Researcher: The target is a SAF domain-containing protein from Selenomonas, possibly just one domain of it, and the binder is an 88-residue minibinder.

Target: MAKAIIDHEPTIIPLTGPVSECITVAKRDLKAGEYIDGIGGYTTYGSIATAEETYAKGYVVYGLINKKTRMLKDAKKGQLLTLDMVELDTTTQLYQTRKLQDQMYNNGYALK

Starting design: HESDEEKEERLINIGFYIQNFANQIVNLYPLILKKMLKEGGSKEEAKKKIHRMFTGAKEEVREELSDVADPEELEIVEEALKEIEELI

Structure prediction before any mutation:
């Protein structure tokens, strides 16, 4: 691999941002007030949707889930979680960096 | 006792989580670097700030997975995080 790749400044910036997203699916029925048991647990799992659908429908990006994520509404097993159904941990660098990314691409993903 | 299928599913979900972190670096790092240079910052200062942001996110990924992943999976996670950080 050429040395220029290792030290090279990025010269290609994605024009429209991601084309797909990893989104969150309820692994079982979930109740309002319940906390997610973390990545790879028994409450949620990741799946894939187009970026356009994710932003339009407000699907929860799986990378924003953590053990401090709380359900605000009931979800049925297999339901794609939406941003209005969860209270995300907004104090994390992952959340703040994602919010910045969405603002810079102006993609309509409504993180608060 | 955990089945092979349950372990495979957990690894896939860990992979999705790590992929989100990698995507944030790929998508955002060049935009932040360019913006900071335009604002009169040095390349070195911009890289240090970006590294701090992604180091913080890396630690959050590690903390979230530490209670879920077994020791072998944690080695895979650490190797993946190291490779991703080298993109910056």
């Amino acid at each position: 691999m050429a040395k220029a790749i290792i030290d090279h400044e990025p010269t290609i910036i994605p024009l429209t941002g991601p084309v797909s997203e990893c989104i969150t699916v309820a692994k079982r029925d979930l109740k309002a007030g319940e906390y997610i048991d973390g990545i790879g647990g028994y409450t949620t799992y990741g799946s894939i949707a187009t970026a356009e659908e994710t932003y339009a429908k407000g699907y929860v990006v799986y990378g924003l889930i953590n053990k401090k994520t709380r359900m605000l509404k009931d979800a049925k097993k297999g339901q794609l979680l939406t941003l209005d159904m969860v209270e995300l941990d907004t104090t994390t660098q992952l959340y703040q960096t994602r919010k910045l990314q969405d603002q810079m691409y102006n993609n309509g993903y409504a993180l608060k | 006792h955990e089945s092979d299928e349950e372990k495979e599913e957990r690894l896939i979900n860990i992979g999705f989580y790590i992929q989100n972190f990698a995507n944030q670096i790929v998508n955002l790092y060049p935009l932040i670097l360019k913006k900071m240079l335009k604002e009169g910052g040095s390349k070195e200062e911009a890289k240090k700030k970006i590294h701090r942001m992604f180091t913080g996110a890396k630690e959050e990924v590690r903390e979230e997975l530490s209670d879920v992943a077994d020791p072998e999976e944690l080695e895979i996670v650490e190797e993946a995080l190291k490779e991703i950080e080298e993109l910056i």

How does the binder sit?

Modeller: All the structures and binding outcomes here are predictions, with no measured affinities behind them. Binder helix 1 runs across the target, with Phe16 against target Cys22, Ile48 and Tyr62, and Tyr17 against target Ile39 and Gly63. Further along, binder Leu28 and Leu31 meet a target helix carrying Leu100, Met104 and Tyr105. Helix 2 covers target Gln93 and Leu94, and its Glu64 forms a salt bridge with target Lys67.

Researcher: What does the swap A57G do in helix 2?

Modeller: It is predicted to be strongly advantageous, and becomes the best design so far. Ala57 packs on target Gln93 and Leu94, which glycine only grazes. Binder Phe21 and Glu60 gain packing on Leu94, though Leu31 loses target Ile13. Removing the methyl group may let the surrounding side chains settle closer.

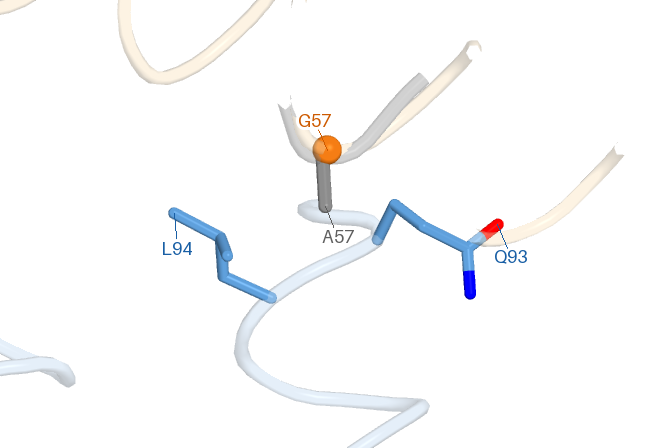
A57G beside target Gln93 and Leu94, with the old side chain gray, the new one orange and target residues blue. In every panel, a dashed line is a polar contact in that particular model; the text goes by what most predictions agree on, which may be fewer bonds.

Researcher: Keeping Gly57, what about T55D in the same helix?

Modeller: That is predicted to be tolerated, with no real change, and is not kept. Neither residue holds a target contact, which may explain why the added charge matters little. Binder Glu64 gains a hydrogen bond to the backbone of target Ile39.

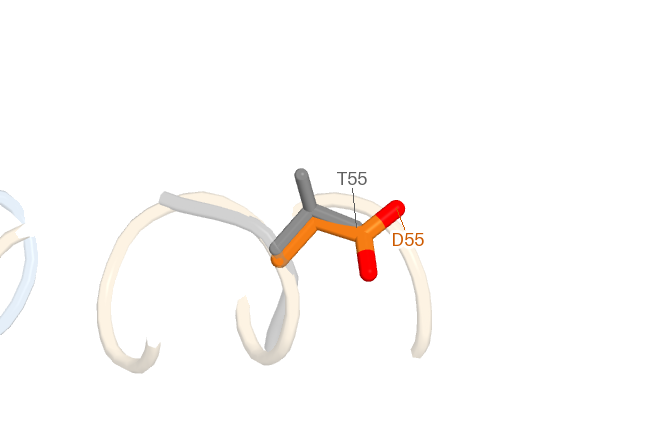
T55D, with no target residue close enough to show.

Researcher: And Q19Y in helix 1 with A80I in helix 3?

Modeller: The pair is predicted to be damaging. Both side chains grow, but neither position has a steady target contact before or after, so contacts don't explain the loss.

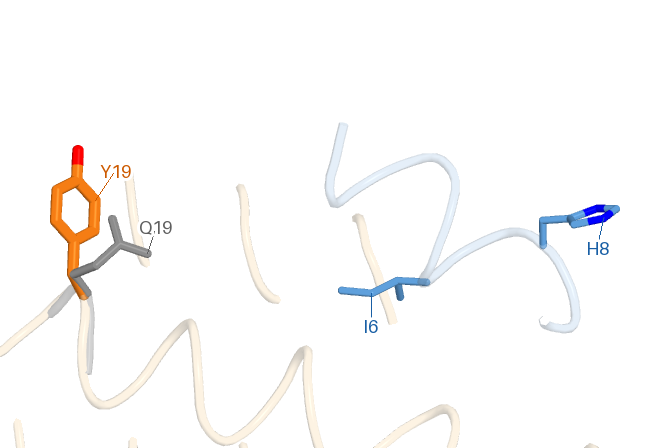
Q19Y with target Ile6 and His8.

Researcher: How about I14Q, Q24E and V26I in helix 1, plus L65M in helix 2?

Modeller: Together they are predicted to be severely damaging, and the binder has no reliable placement. Beforehand, Gln24 hydrogen-bonds to the backbone of target Leu94 and packs on Thr97 and Arg98. Binder Leu65 rests on target Ile39, while Ile14 and Val26 only brush the target. No single swap can be blamed.

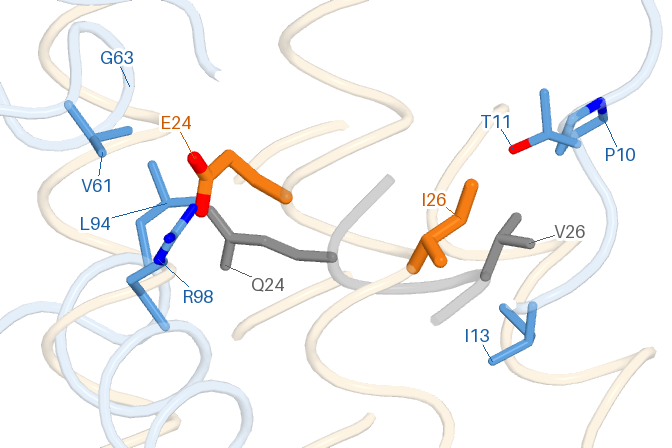
Q24E and V26I laid onto the earlier design's pose, near target Ile13, Leu94 and Arg98.

Researcher: What happens with G56T in helix 2?

Modeller: This swap is predicted to be damaging. Threonine packs on target Gln93, which glycine hardly reaches, but binder Glu60 loses its packing on target Leu94. In this setting, the added bulk may cost a more useful contact than it makes.

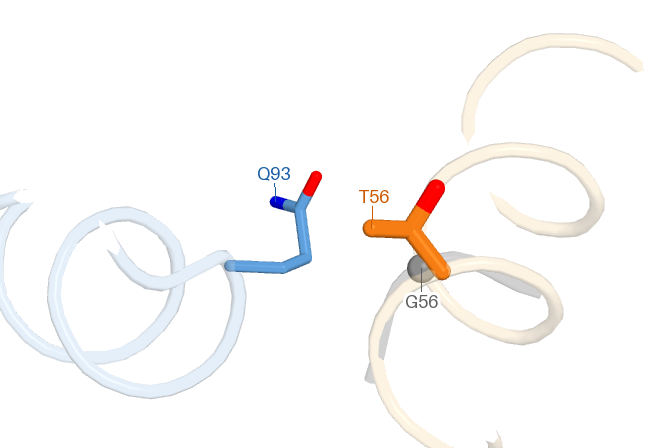
G56T beside target Gln93.

Researcher: And K35V, toward the end of helix 1?

Modeller: It is predicted to be severely damaging. Lys35 packs on target Met104, and valine scarcely touches it. Lysine's long hydrocarbon stem can act as a hydrophobic contact, and valine is probably too short to replace it.

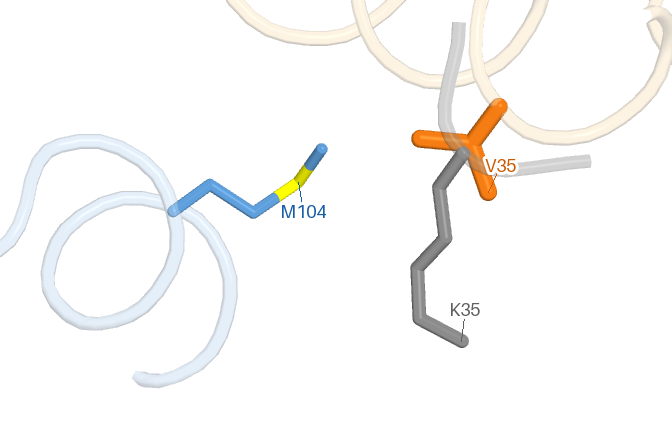
K35V beside target Met104.

Researcher: Take Y17F in helix 1, E64K in helix 2, V68T in the following loop and I84Y in helix 3.

Modeller: That design is predicted to be severely damaging, leaving no trustworthy pose. In the best design so far, Tyr17 packs on target Ile39, Gly63 and Leu94, Val68 meets target Gly40, and Ile84 has no steady contact. E64K puts a positive charge where glutamate pairs with target Lys67, so repulsion is a plausible but unisolated cause.

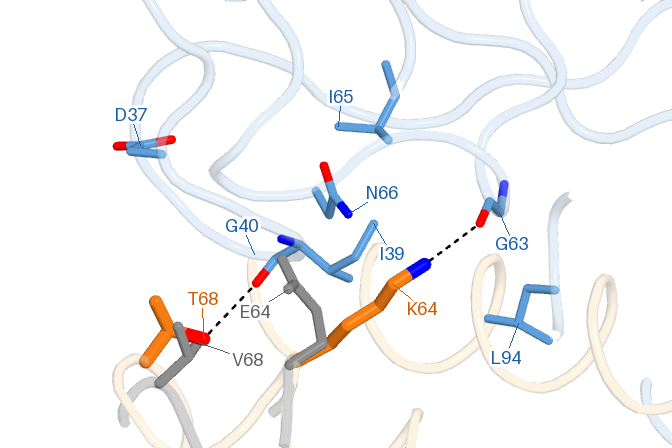
E64K and V68T near target Ile39, Gly40 and Asn66.

Researcher: What about F21Y, L31I and I32E in helix 1, with E79D in helix 3?

Modeller: The combination is predicted to be severely damaging. Tyr21 keeps target Leu94, but Ile31 holds only Met104 where leucine also reaches Tyr105. Glu32 brings a charge near hydrophobic target Leu100, and position 79 stays off the interface. Binder Tyr17 gains a hydrogen bond, while Lys35 loses target Met104. Weaker packing on this target helix may be responsible.

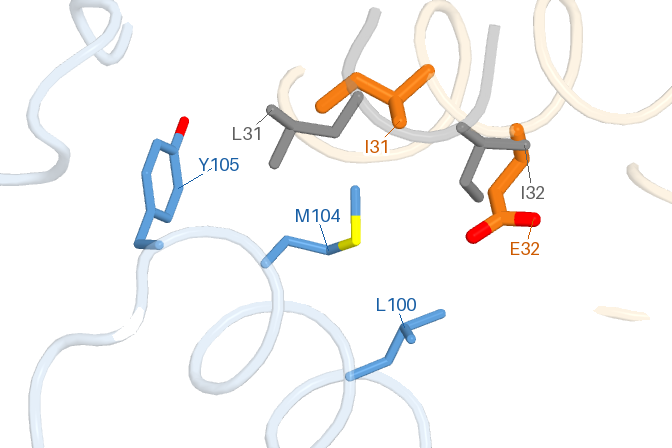
L31I and I32E with target Leu100, Met104 and Tyr105.

Researcher: And I12Q with I18V, both in helix 1?

Modeller: These are predicted to be advantageous, and both carry forward in the new best design so far. One makes the side chain polar and the other shortens it. Neither position steadily touches the target before or after, so the contacts leave the gain unexplained.

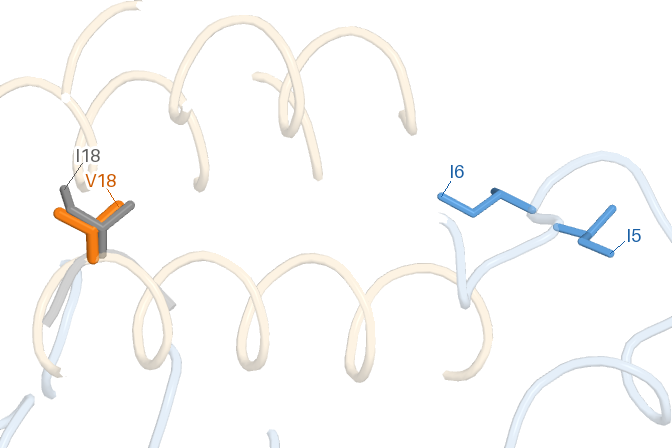
I18V with target Ile5 and Ile6.

Researcher: How do R10P and I14V in helix 1 fare alongside E64N and V68L?

Modeller: They are predicted to be severely damaging. Asn64 loses glutamate's salt bridge to target Lys67 and its hydrogen bonds. Pro10 largely gives up arginine's packing on target Gly40 and may strain the helix. Val14 still only skims target Ile39. Leu68 packs better on target Ile39 and Gly40, evidently without making up the difference.

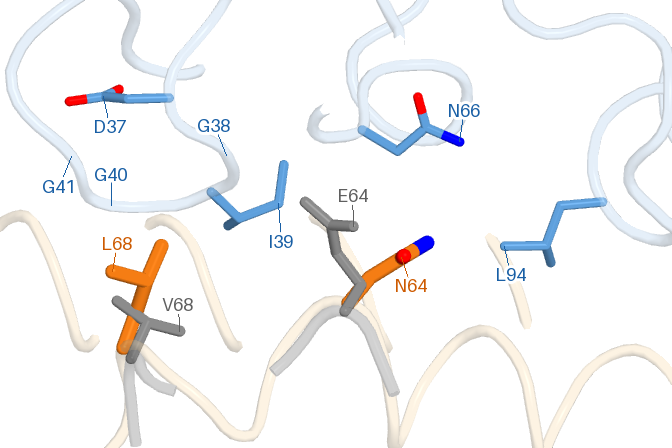
E64N and V68L near target Ile39, Gly40 and Asn66.

Researcher: What about Q24D, G56T, V68T and A80M, spread over all three helices and the loop?

Modeller: This set is predicted to be advantageous, and all four join the best design so far. Asp24 trades glutamine's hydrogen bond to the backbone of target Leu94 for a salt bridge with Arg98 and a hydrogen bond to Gln101. Binder Asn20 and Asn27 gain hydrogen bonds to that same pair. Thr68 packs on target Ile39 and Gly40 and hydrogen-bonds to Ile39's backbone. Thr56 meets target Gln93, while Met80 makes no steady contact. The new polar network may outweigh G56T's earlier cost, but the credit can't be divided.

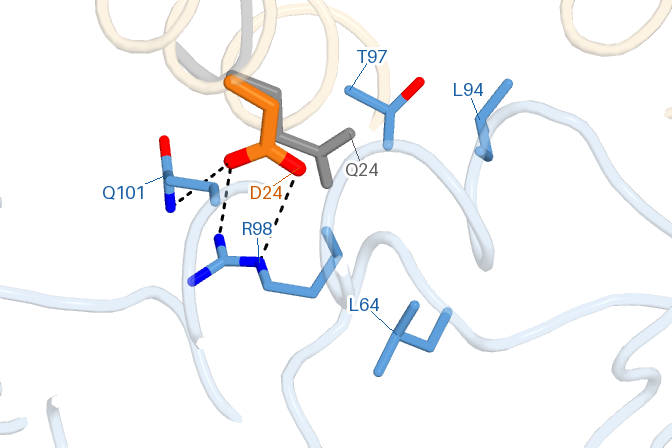
Q24D near target Leu94, Arg98 and Gln101.

Researcher: From there, what do I25Y and L31W in helix 1, M53I in helix 2 and M80F do?

Modeller: They are predicted to be severely damaging. Trp31 adds target Ile13 to leucine's contacts, but Ile53 loses methionine's reach to target Thr97. Tyr25 and Phe80 hold no steady contact. Binder Tyr17 loses target Leu94 and Lys35 loses Met104, so despite some gains elsewhere, the bulkier rings may disturb the fit.

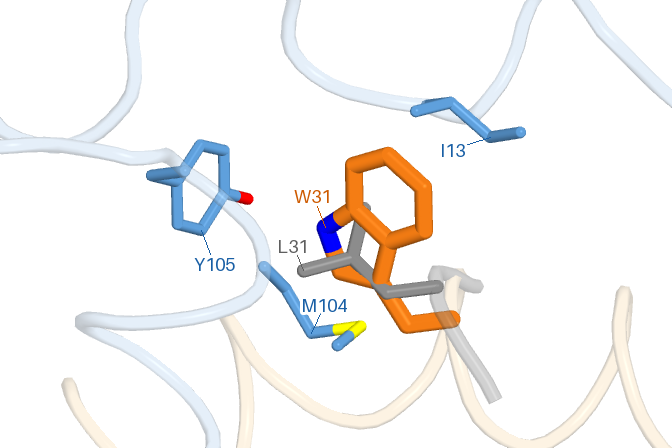
L31W with target Ile13, Met104 and Tyr105.

Researcher: And L31K with L87K in helix 3?

Modeller: The pair is predicted to be tolerated, with no clear gain, and is not adopted. Lys31 packs on target Met104 and Tyr105 as leucine does, presumably through its hydrocarbon stem. Position 87 loses only a glancing touch on target His8.

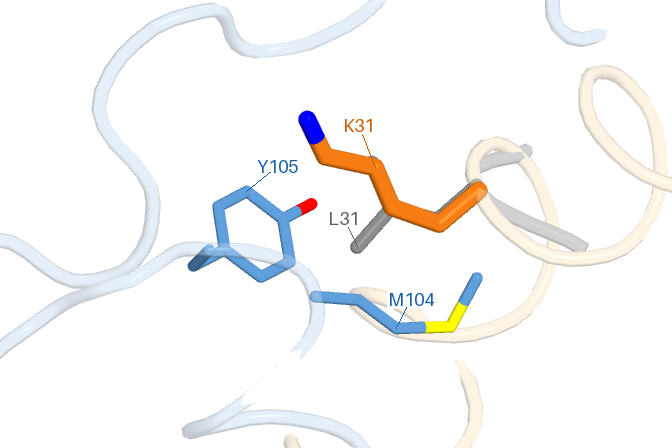
L31K beside target Met104 and Tyr105.

Researcher: What follows from L11P, N13K, F16L and Y17V, all in helix 1?

Modeller: The design is predicted to be damaging, and its pose shifts. Lys13 leaves target Tyr45 and Tyr62 for the area around Cys22 and Ile48. Leu16 loses target Gly46 and Tyr62, and Val17 loses Ile39 and Leu94. Binder Glu9's salt bridge to target Lys27 also goes. Smaller side chains may fill this surface less well than the two rings, and Pro11, though off the interface, could distort the helix.

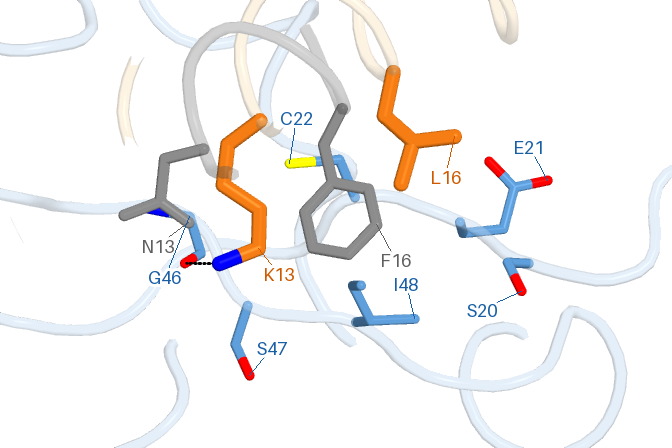
N13K and F16L near target Cys22, Gly46 and Ile48, with the old binder laid onto the new pose.

Researcher: What about Y17F alone?

Modeller: It is predicted to be tolerated, leaving the best design so far unchanged. Phenylalanine keeps the packing on target Ile39, Gly63 and Leu94, suggesting that the hydroxyl is dispensable.

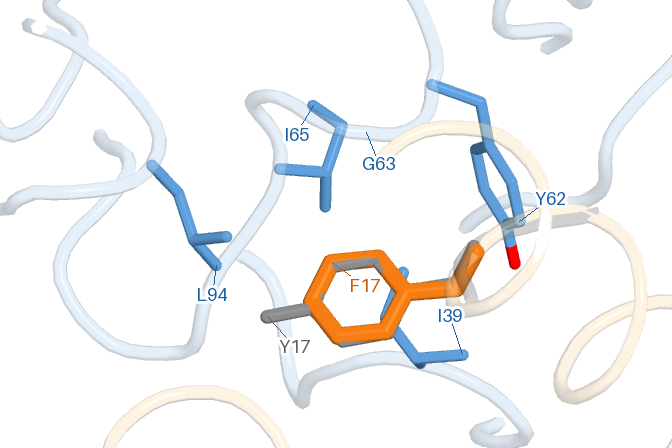
Y17F with target Ile39, Gly63 and Leu94.

Researcher: And Y17F together with L31K?

Modeller: This too is predicted to be tolerated, with little difference, and is not kept. Both positions retain their packing partners. Hydrogen bonds to target Arg98, Gln101 and Ile39 drop out while binder Asn27 gains one to target Tyr105, so individual hydrogen bonds appear expendable.

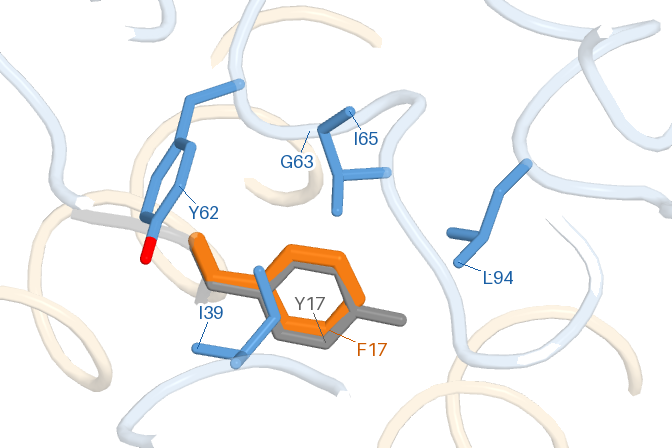
Y17F near target Ile39, Tyr62 and Leu94.

Researcher: How about Q12H and N13G in helix 1, E64R, and E83Q in helix 3?

Modeller: These are predicted to be severely damaging. Gly13 loses asparagine's packing on target Tyr45 and Tyr62 and its hydrogen bond to Gly46's backbone. Arg64 keeps only target Asn66, giving up the Lys67 salt bridge. Positions 12 and 83 have no steady contacts, so the two lost anchors are the likelier causes.

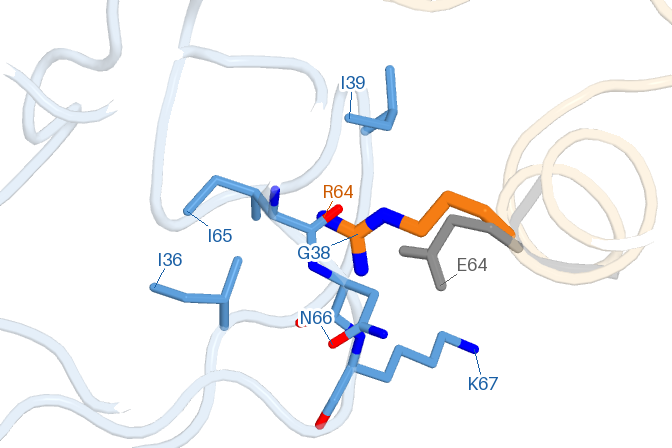
E64R near target Ile39, Asn66 and Lys67.

Researcher: What does L31K do by itself?

Modeller: It is predicted to be tolerated but no better, so Leu31 stays. Packing on target Met104 and Tyr105 persists, and binder Asn27 gains a backbone hydrogen bond to Tyr105. The site seems to accept a charged tip on a long, flexible side chain.

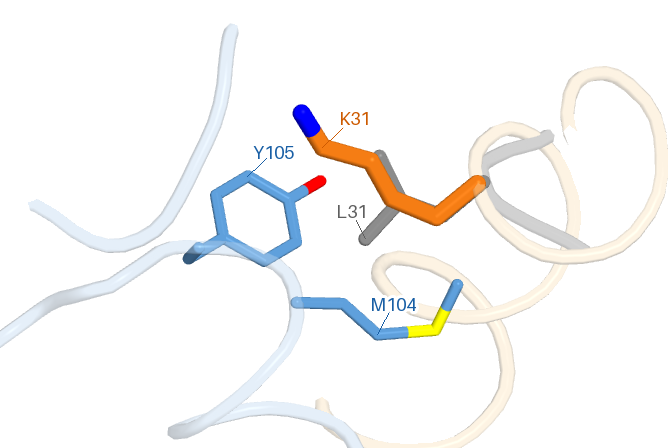
L31K against target Met104 and Tyr105.

Researcher: And I14W and N23D in helix 1, with M53Q and E64Y in helix 2?

Modeller: The four are predicted to be severely damaging. Trp14 gains packing on target Ile39, and position 23 still only brushes Gln101. Gln53 loosens methionine's hold on target Gln93 and Thr97. Tyr64 packs on target Lys67 but cannot form a salt bridge, and binder Asp67 loses its own bridge to that lysine. Losing both charge pairs probably contributes.

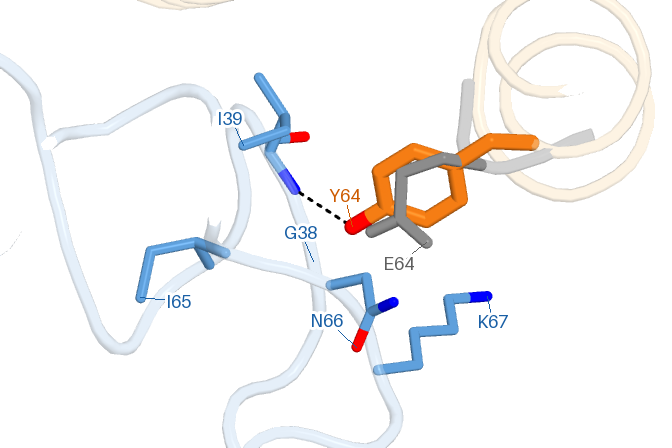
E64Y near target Ile39, Asn66 and Lys67.

Researcher: Which design is best overall?

Modeller: The one carrying I12Q, I18V, Q24D, G56T, A57G, V68T and A80M. It is predicted to bind far better than the start, with a confidently modelled interface.

Final design: HESDEEKEERLQNIGFYVQNFANDIVNLYPLILKKMLKEGGSKEEAKKKIHRMFTTGKEEVREELSDTADPEELEIVEEMLKEIEELI

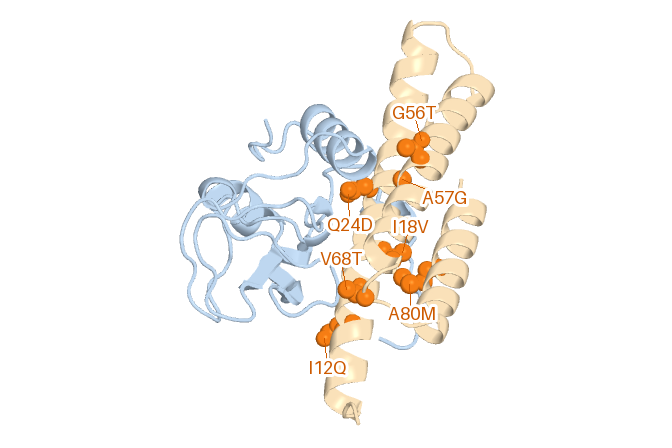
The whole final complex, with the target pale blue, the binder pale orange and side chains that differ from the start as orange spheres.

Researcher: What does this target want from a binder?

Modeller: Along binder helix 1, the predictions favor Asn13 by target Gly46, aromatic rings at 16 and 17, and Phe21 on target Leu94. Position 17 accepts tyrosine or phenylalanine. The target's Met104 patch suits leucine or lysine at 31 and a long side chain such as lysine at 35. In helix 2, they favor glycine at 57, with Met53 and Glu60 packing around target Gln93.

They also favor acids facing the target's positive charges: Glu9 by Lys27, Asp24 by Arg98, and Glu64 and Asp67 by Lys67. Thr68 suits the backbone at target Ile39. Only the preferences at 17, 31, 35 and 57 among these have support from single swaps.

The predictions argue against valine at 35, prolines in helix 1 and replacing Glu64, although those last two only ever come with other swaps. Adding bulk just to gain a contact is unreliable, since neighbouring contacts can be lost in exchange.